# Variants of a minibinder against a cupin domain-containing protein

The starting design was a helical minibinder of 81 residues, modelled with its second helix lying against a cupin domain-containing protein from Pseudomonadota. All structures and outcomes here were predicted computationally, without experimental testing.

Target: MYRHALATLVLTGIAISNAACAQTIKPIKASASDLAGAIFARGDAAKQDAAPGHDADAVTFTSTDTAFQTGVYRSGPSHEEIAGPQGLPYNEFLYFLSGSVKLTSSDGSVMVVKTGEAVTLPKGWTGHFDTPGYTKLYATYNPDDAKPSPSASQPPAAAR

Starting design: SSDAERAKAILEVLKSSKASEQMGRQMRRTLGWVIDGYQPLEDAFAVLLNIFHDEFKDFLRTLYEAVTDPELRALIEKFLQ

Predicted structure:
């Protein structure tokens, strides 16, 4: 009656599947080389136009609700108006890695911000700025500009 | 084309345009939501017009000359009225 009383060690092809469904949230680094400009030669979707003397935006992080963003931005020479009724559509903290900007608020007050200095532009600020060119490290925050709800028809407008 | 494909085409035009940093940043966010299916393209245009007014209309004029999709061109004409 008995023929095969072997303790058969069956080596099944076990696919060792770690708990791979959940993604670990990781920190996001911009290296010194990135901040010196190497970041603009990488990243496809974050750049506007990488031509010398043109603006480029290398976004390093966007929060899931899109209210918070960090990155490195390069500007050529420019003059830009920030007008009402909304003014600046987000709060911005920025640090100048190179170059400078002259900020003129709508009351005529003037501030010059240079390489190695930081400035915060509050949401709703009105005025203009002039620059011979710069590179900045920045963070922007606008909780009023959150991703639309699937059932909402309201536009995500800061001025509401 | 779908609204998502149209939004991607708009972002390609934005890459070579002279849009302000502020409008460029908002456009990438708002059109990103269209690409991800959170809102229709017309709602994104309404949001952008409400924030940026004439600057966005100037971009729409540039976009109109850059695209051939008849539904996208009709939407642009609606917002340039």
């Amino acid at each position: 009656m008995y023929r095969h009383a072997l303790a058969t060690l069956v080596l099944t092809g076990i696919a060792i599947s770690n708990a791979a469904c959940a993604q670990t949230i990781k920190p996001i680094k911009a290296s010194a080389s990135d901040l010196a400009g190497a970041i603009f030669a990488r990243g496809d979707a974050a750049k506007q136009d990488a031509a010398p003397g043109h603006d480029a935006d290398a976004v390093t992080f966007t929060s899931t609700d899109t209210a918070f963003q960090t990155g490195v931005y390069r500007s050529g020479p420019s003059h830009e108006e920030i007008a009402g009724p909304q003014g600046l559509p987000y709060n911005e903290f920025l640090y100048f890695l190179s170059g400078s900007v002259k900020l003129t608020s709508s009351d005529g007050s003037v501030m010059v911000v240079k390489t190695g200095e930081a400035v915060t532009l509050p949401k709703g600020w009105t005025g203009h700025f002039d620059t011979p060119g710069y590179t900045k490290l920045y963070a922007t925050y606008n909780p009023d500009d959150a991703k639309p709800s699937p059932s909402a028809s309201q536009p995500p407008a800061a001025a509401r | 084309s779908s609204d998502a494909e149209r939004a991607k085409a708009i972002l390609e035009v934005l890459k070579s345009s002279k849009a302000s940093e502020q409008m460029g940043r908002q456009m990438r966010r708002t059109l990103g939501w269209v690409i991800d299916g959170y809102q229709p393209l017309e709602d994104a245009f309404a949001v952008l017009l409400n924030i940026f007014h004439d600057e966005f209309k100037d971009f729409l004029r540039t976009l109109y000359e850059a695209v051939t999709d008849p539904e996208l061109r009709a939407l642009i004409e609606k917002f340039l009225q």

At one end of helix 2, binder E21 paired with target K136, and binder Q22 lay against target I82, L88 and P89. Binder R25 and R28 formed salt bridges with target D57, and binder R29 with target D145. Further along, binder W33, Y38 and Q39 covered the target loop around K147 and P148, while binder F52 in helix 3 rested on target P89. Below, residues belong to the binder unless marked as the target's.

Trial 1. P40->T ranked far lower than the starting design. P40, in the loop before helix 3, had no lasting contact with the target, yet the variant could not be placed reliably. The rigid proline may have held that loop in shape.

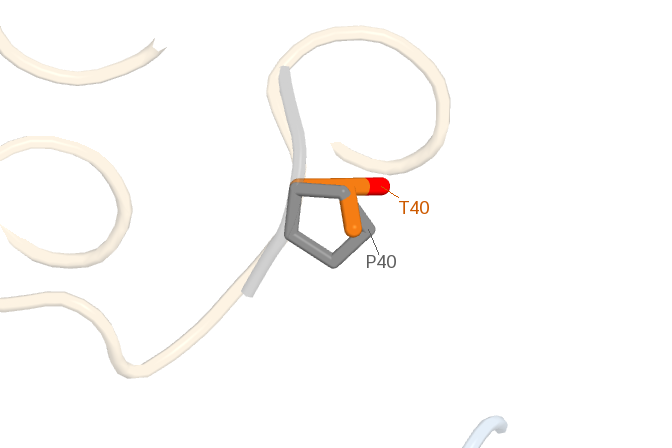
P40->T on the earlier pose, with the old side chain gray and the new one orange; target residues, blue in close-ups, are too distant to appear. Only one of the repeated predictions is pictured each time, with dashes for its possible hydrogen bonds; some don't hold up in repeat predictions, and the text doesn't count them.

Trial 2. With Q22->L, predicted binding was reduced. Glutamine had nestled against target I82, L88 and P89, whereas the leucine variant found no dependable pose. Those nonpolar neighbours might seem to suit leucine, so the contacts did not explain the loss.

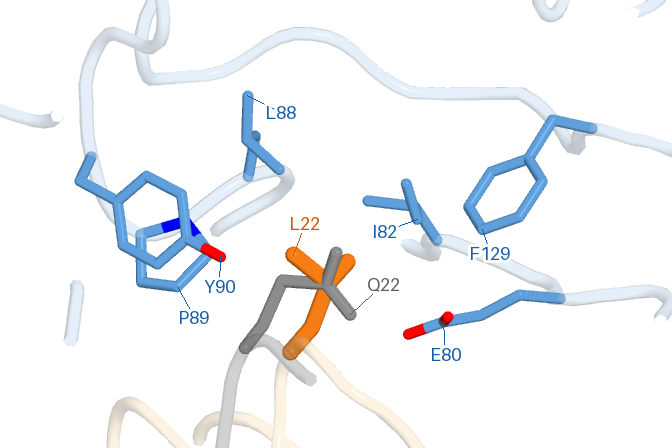
Q22->L among target E80, I82, L88, P89, Y90 and F129.

Trial 3. R29->P with Y38->T underperformed badly in silico. R29 had bonded to target D145 and the backbone of target T66, and loop residue Y38 had leaned on target K147. The variant had no well-defined placement. Proline probably disturbed helix 2 as well as removing a charge, though the loss of tyrosine may also have mattered.

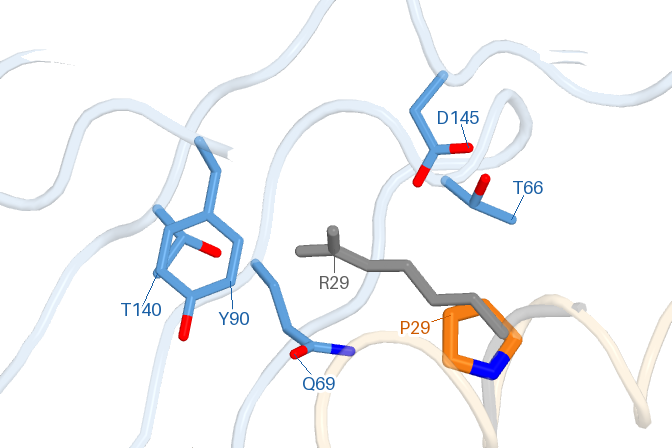
R29->P on the earlier pose, near target T66, Q69 and D145.

Trial 4. Q39->M with H53->G improved predicted binding. Both were loop positions: methionine lay against target P148 as glutamine had, and glycine, like histidine, only grazed target P85. The binder shifted, and R25 lost hydrogen bonds to target Q69 and Y138. A nonpolar side chain may suit the proline ring better, but neither replacement was tested alone. Both were carried forward.

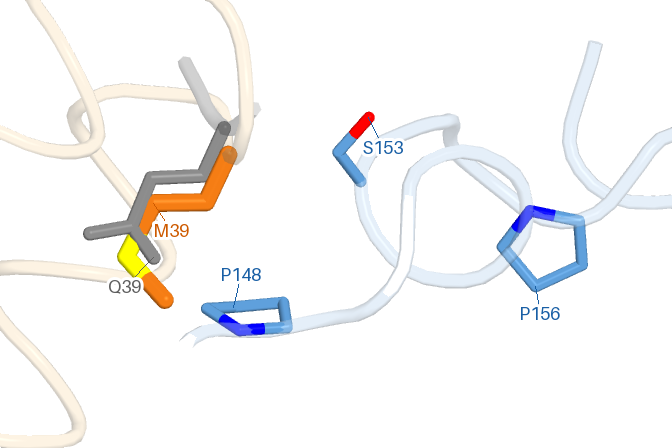
Q39->M beside target P148, S153 and P156.

Trial 5. R29->K ranked higher than the best design so far and was kept. Lysine preserved the salt bridge to target D145 and exchanged a hydrogen bond to target Q69 for one to the backbone of target T66, also settling against that residue. It may have fitted the shifted pose more easily.

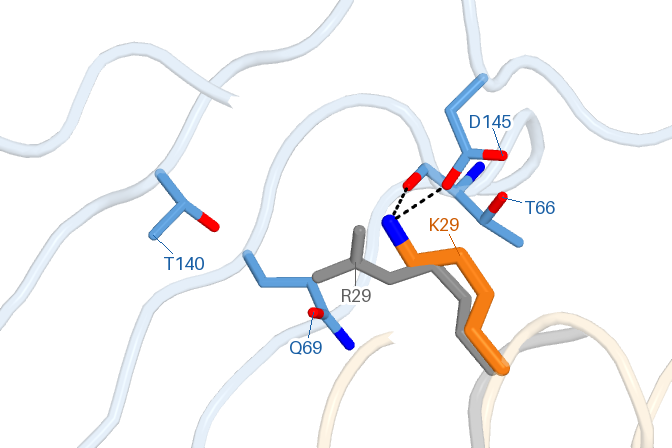
R29->K with target T66, Q69, T140 and D145.

Trial 6. K29->R together with M39->K was expected to hurt binding. Arginine bonded to target Q69 again, without lysine's links to target D145 and the T66 backbone. K39 only brushed target P148, where methionine had sat closely. Either loss could have accounted for the decline.

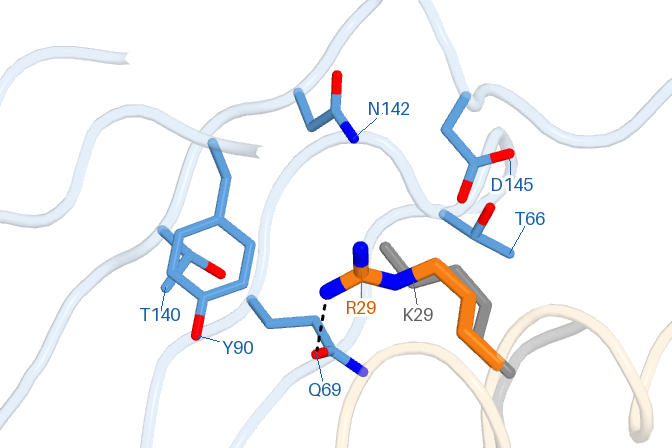
K29->R near target T66, Q69, N142 and D145.

Trial 7. W33->D sharply reduced predicted binding. From helix 2, tryptophan had spread across target T66, A146, K147 and P148. Aspartate made no consistent contact, and the binder moved. This patch apparently needed a broad surface that a small, charged side chain could not supply.

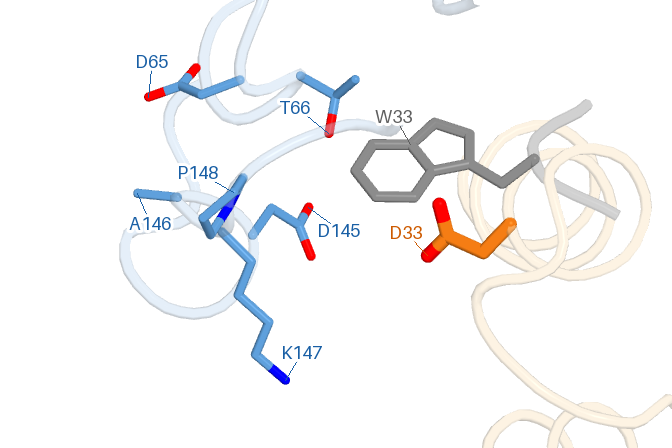
W33->D facing target T66 and the target loop from D145 to P148.

Trial 8. I51->T left predicted binding essentially unchanged and was not kept. In helix 3, isoleucine had touched target P89, while threonine lay against target Q86. One contact may simply have offset the other.

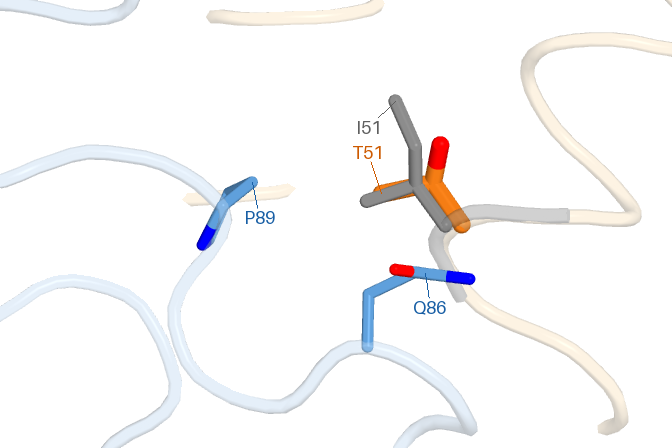
I51->T beside target Q86 and P89.

Trial 9. Y38->D with I51->Y ranked lower. Aspartate gained a salt bridge to target K147 but gave up the ring's contacts with target P148 and P150. Y51 reached target Q86 and P89 and hydrogen-bonded to target N142. The new polar bonds may not have made up for uncovering the prolines, although the two replacements could not be judged separately.

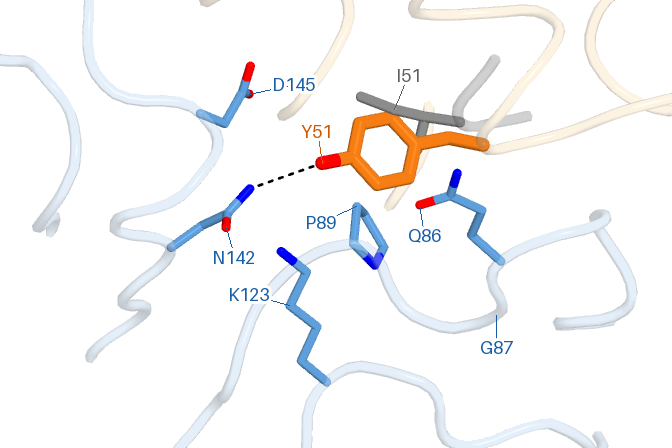
I51->Y near target Q86, P89 and N142.

Trial 10. E21->W with Y38->E underperformed by a wide margin in silico. Tryptophan contacted target D57, Y73, E92, K136 and Y138, but lacked glutamate's salt bridge to target K136 and hydrogen bond to target Y134. E38 paired with target K147 and left target P148 and P150. The pose changed, and Q22 lost contact with target L88, P89 and Y90. Bulk at 21, the lost charge pair and the missing ring at 38 were all plausible causes.

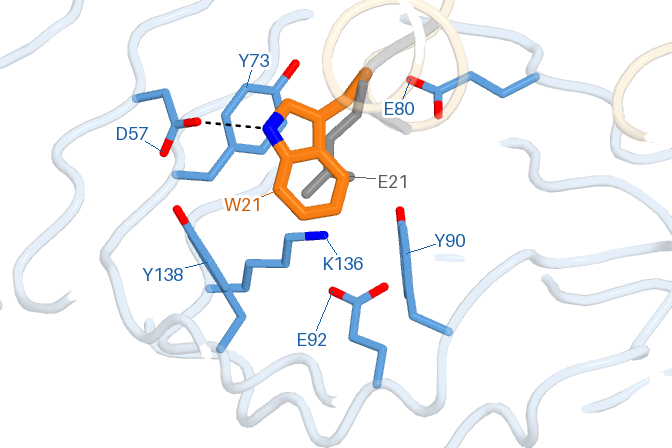
E21->W among target D57, Y73, E92, K136 and Y138.

Trial 11. For K15->R with K29->D, predicted binding was greatly reduced, and no reliable pose emerged. K15 in helix 1 had bonded to target D49 through backbone atoms, which arginine could also offer. The likelier cause was D29, which put a negative charge where lysine had paired with target D145, but this was not isolated.

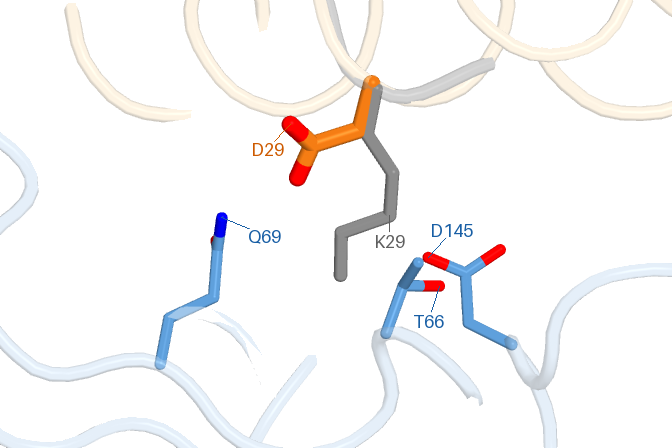
K29->D on the earlier pose, with target T66, Q69 and D145.

Trial 12. V47->R with N50->S outperformed the best design so far in silico. Valine had made no regular contact, whereas arginine formed a salt bridge with target D145 and a hydrogen bond to the backbone of target D144. Asparagine had only skimmed target P85 and Q86, while S50 made a backbone hydrogen bond with the latter. Together the replacements appeared to anchor helix 3, and both were carried forward.

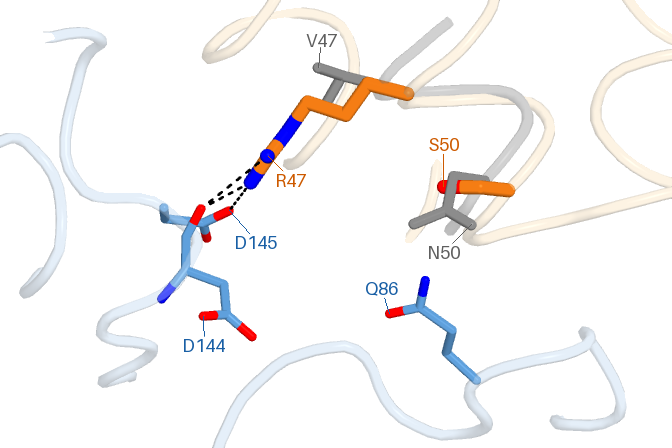
V47->R and N50->S with target Q86, D144 and D145.

Trial 13. G53->R ranked lower. Both residues made only glancing contact with target P85, but R47 lost its bond to the backbone of target D144, and I51 left target P89. The effect was probably indirect, perhaps because glycine allowed a loop shape that suited helix 3.

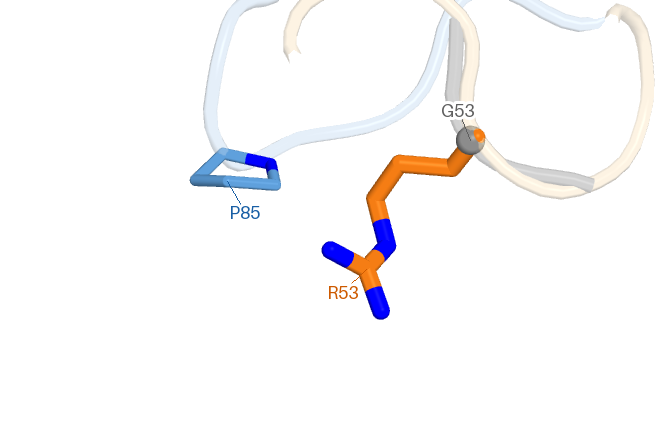
G53->R near target P85, with the old binder laid onto the new pose.

Trial 14. K29->R improved predicted binding and was kept. Arginine retained both the salt bridge to target D145 and the bond to the backbone of target T66, which it had lacked in trial 6. It added no contact to explain the gain. Since trial 5 had favored lysine, the preference seemed to depend on the surroundings, which now included R47 and S50.

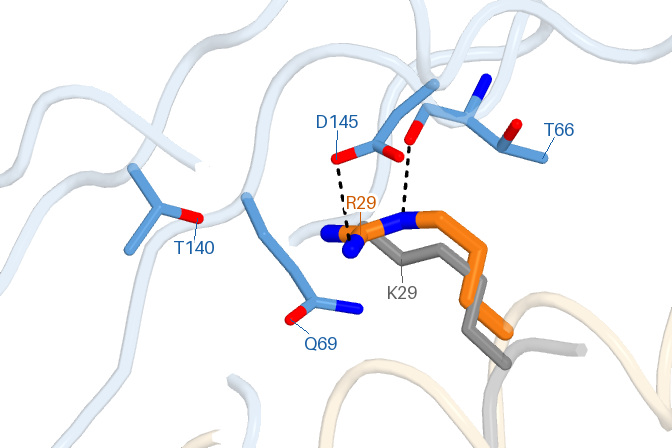
K29->R with target T66, Q69, T140 and D145.

Trial 15. M39->H with L49->M was expected to hurt binding severely. Histidine still lay on target P148, and position 49 in helix 3 remained at the fringe of target P85. Elsewhere some hydrogen bonds appeared, while those from R25 to target Y138 and from W33 to target T66 vanished. The contacts did not account for so large a drop.

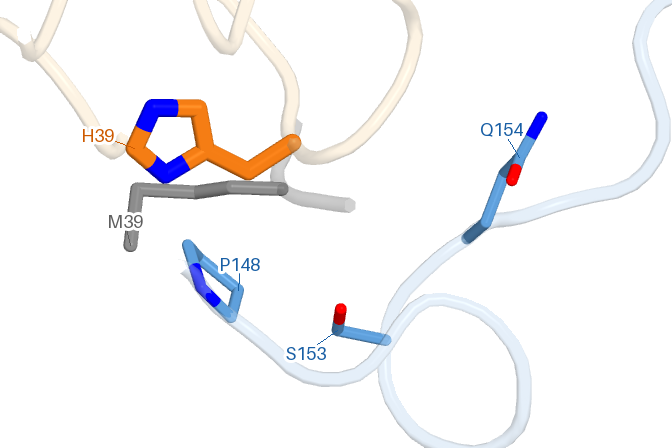
M39->H beside target P148, S153 and Q154.

Trial 16. Q22->Y with R29->P ranked far lower. Tyrosine left target P89 but stayed on target I82, reached target L88, Y90 and F129, and hydrogen-bonded to target E92. Proline lost arginine's bonds to target T66 and D145. As in trial 3, proline within helix 2 was the likely problem, and the value of tyrosine alone remained unknown.

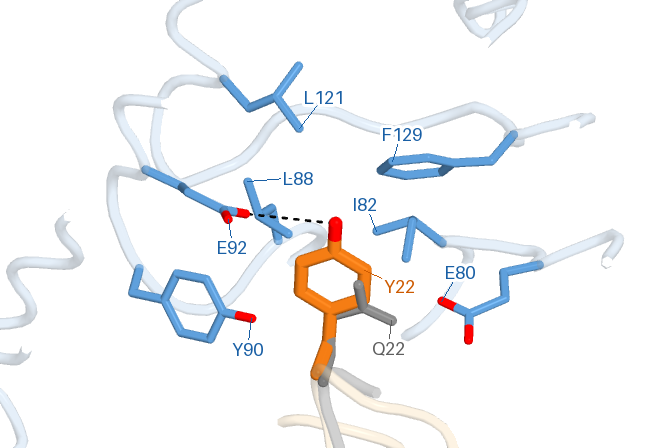
Q22->Y among target I82, L88, Y90, E92 and F129.

Trial 17. K18->H made no appreciable difference to predicted binding and was not kept. In the best design so far, this loop lysine had no stable partner, and histidine only just reached target A51 and P52. The position seemed peripheral.

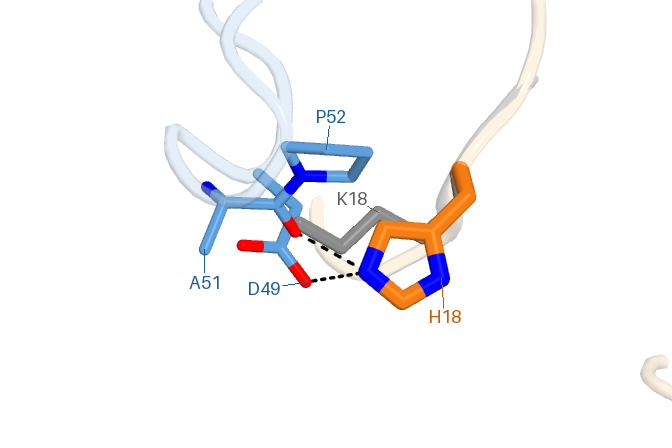
K18->H near target D49, A51 and P52.

Trial 18. M39->L ranked about level with the best design so far, and methionine stayed. Leucine rested on target P148 as methionine had, suggesting that either nonpolar side chain could serve there.

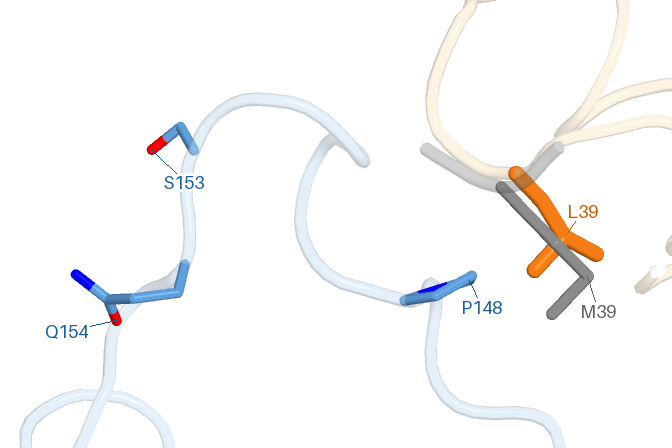
M39->L beside target P148, S153 and Q154.

The best design overall came from trial 14 and ranked far higher than the start, with a well-defined predicted interface. It carried Q39->M, V47->R, N50->S and H53->G, with position 29 back at its original arginine.

Final design: SSDAERAKAILEVLKSSKASEQMGRQMRRTLGWVIDGYMPLEDAFARLLSIFGDEFKDFLRTLYEAVTDPELRALIEKFLQ

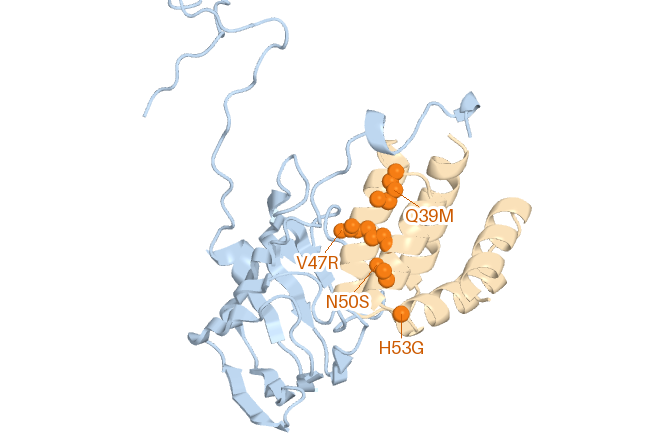
The final complex, with the target pale blue, the binder pale orange and side chains that differ from the start shown as orange spheres.

Against this target, the predictions favored a binder whose second helix matched the charges facing it: E21 opposite target K136, R25 and R28 opposite target D57, and arginine or lysine at 29 opposite target D145. R25 and R28 were never varied, so their role rested on modelled contacts alone. Beside target I82 and P89, glutamine was preferred to leucine at 22.

The target loop around P148 appeared best covered by broad rings at 33 and 38 and by methionine or leucine at 39. In helix 3, R47 and S50 were favored as a pair, reaching target D144, D145 and Q86, and glycine did better than arginine at 53. Positions 18 and 51 tolerated the single replacements tried. The predictions argued against aspartate at 33 and threonine in place of P40. On the evidence of paired replacements only, they also disfavored proline or aspartate at 29, acidic residues at 38, tryptophan at 21, and H39 combined with M49.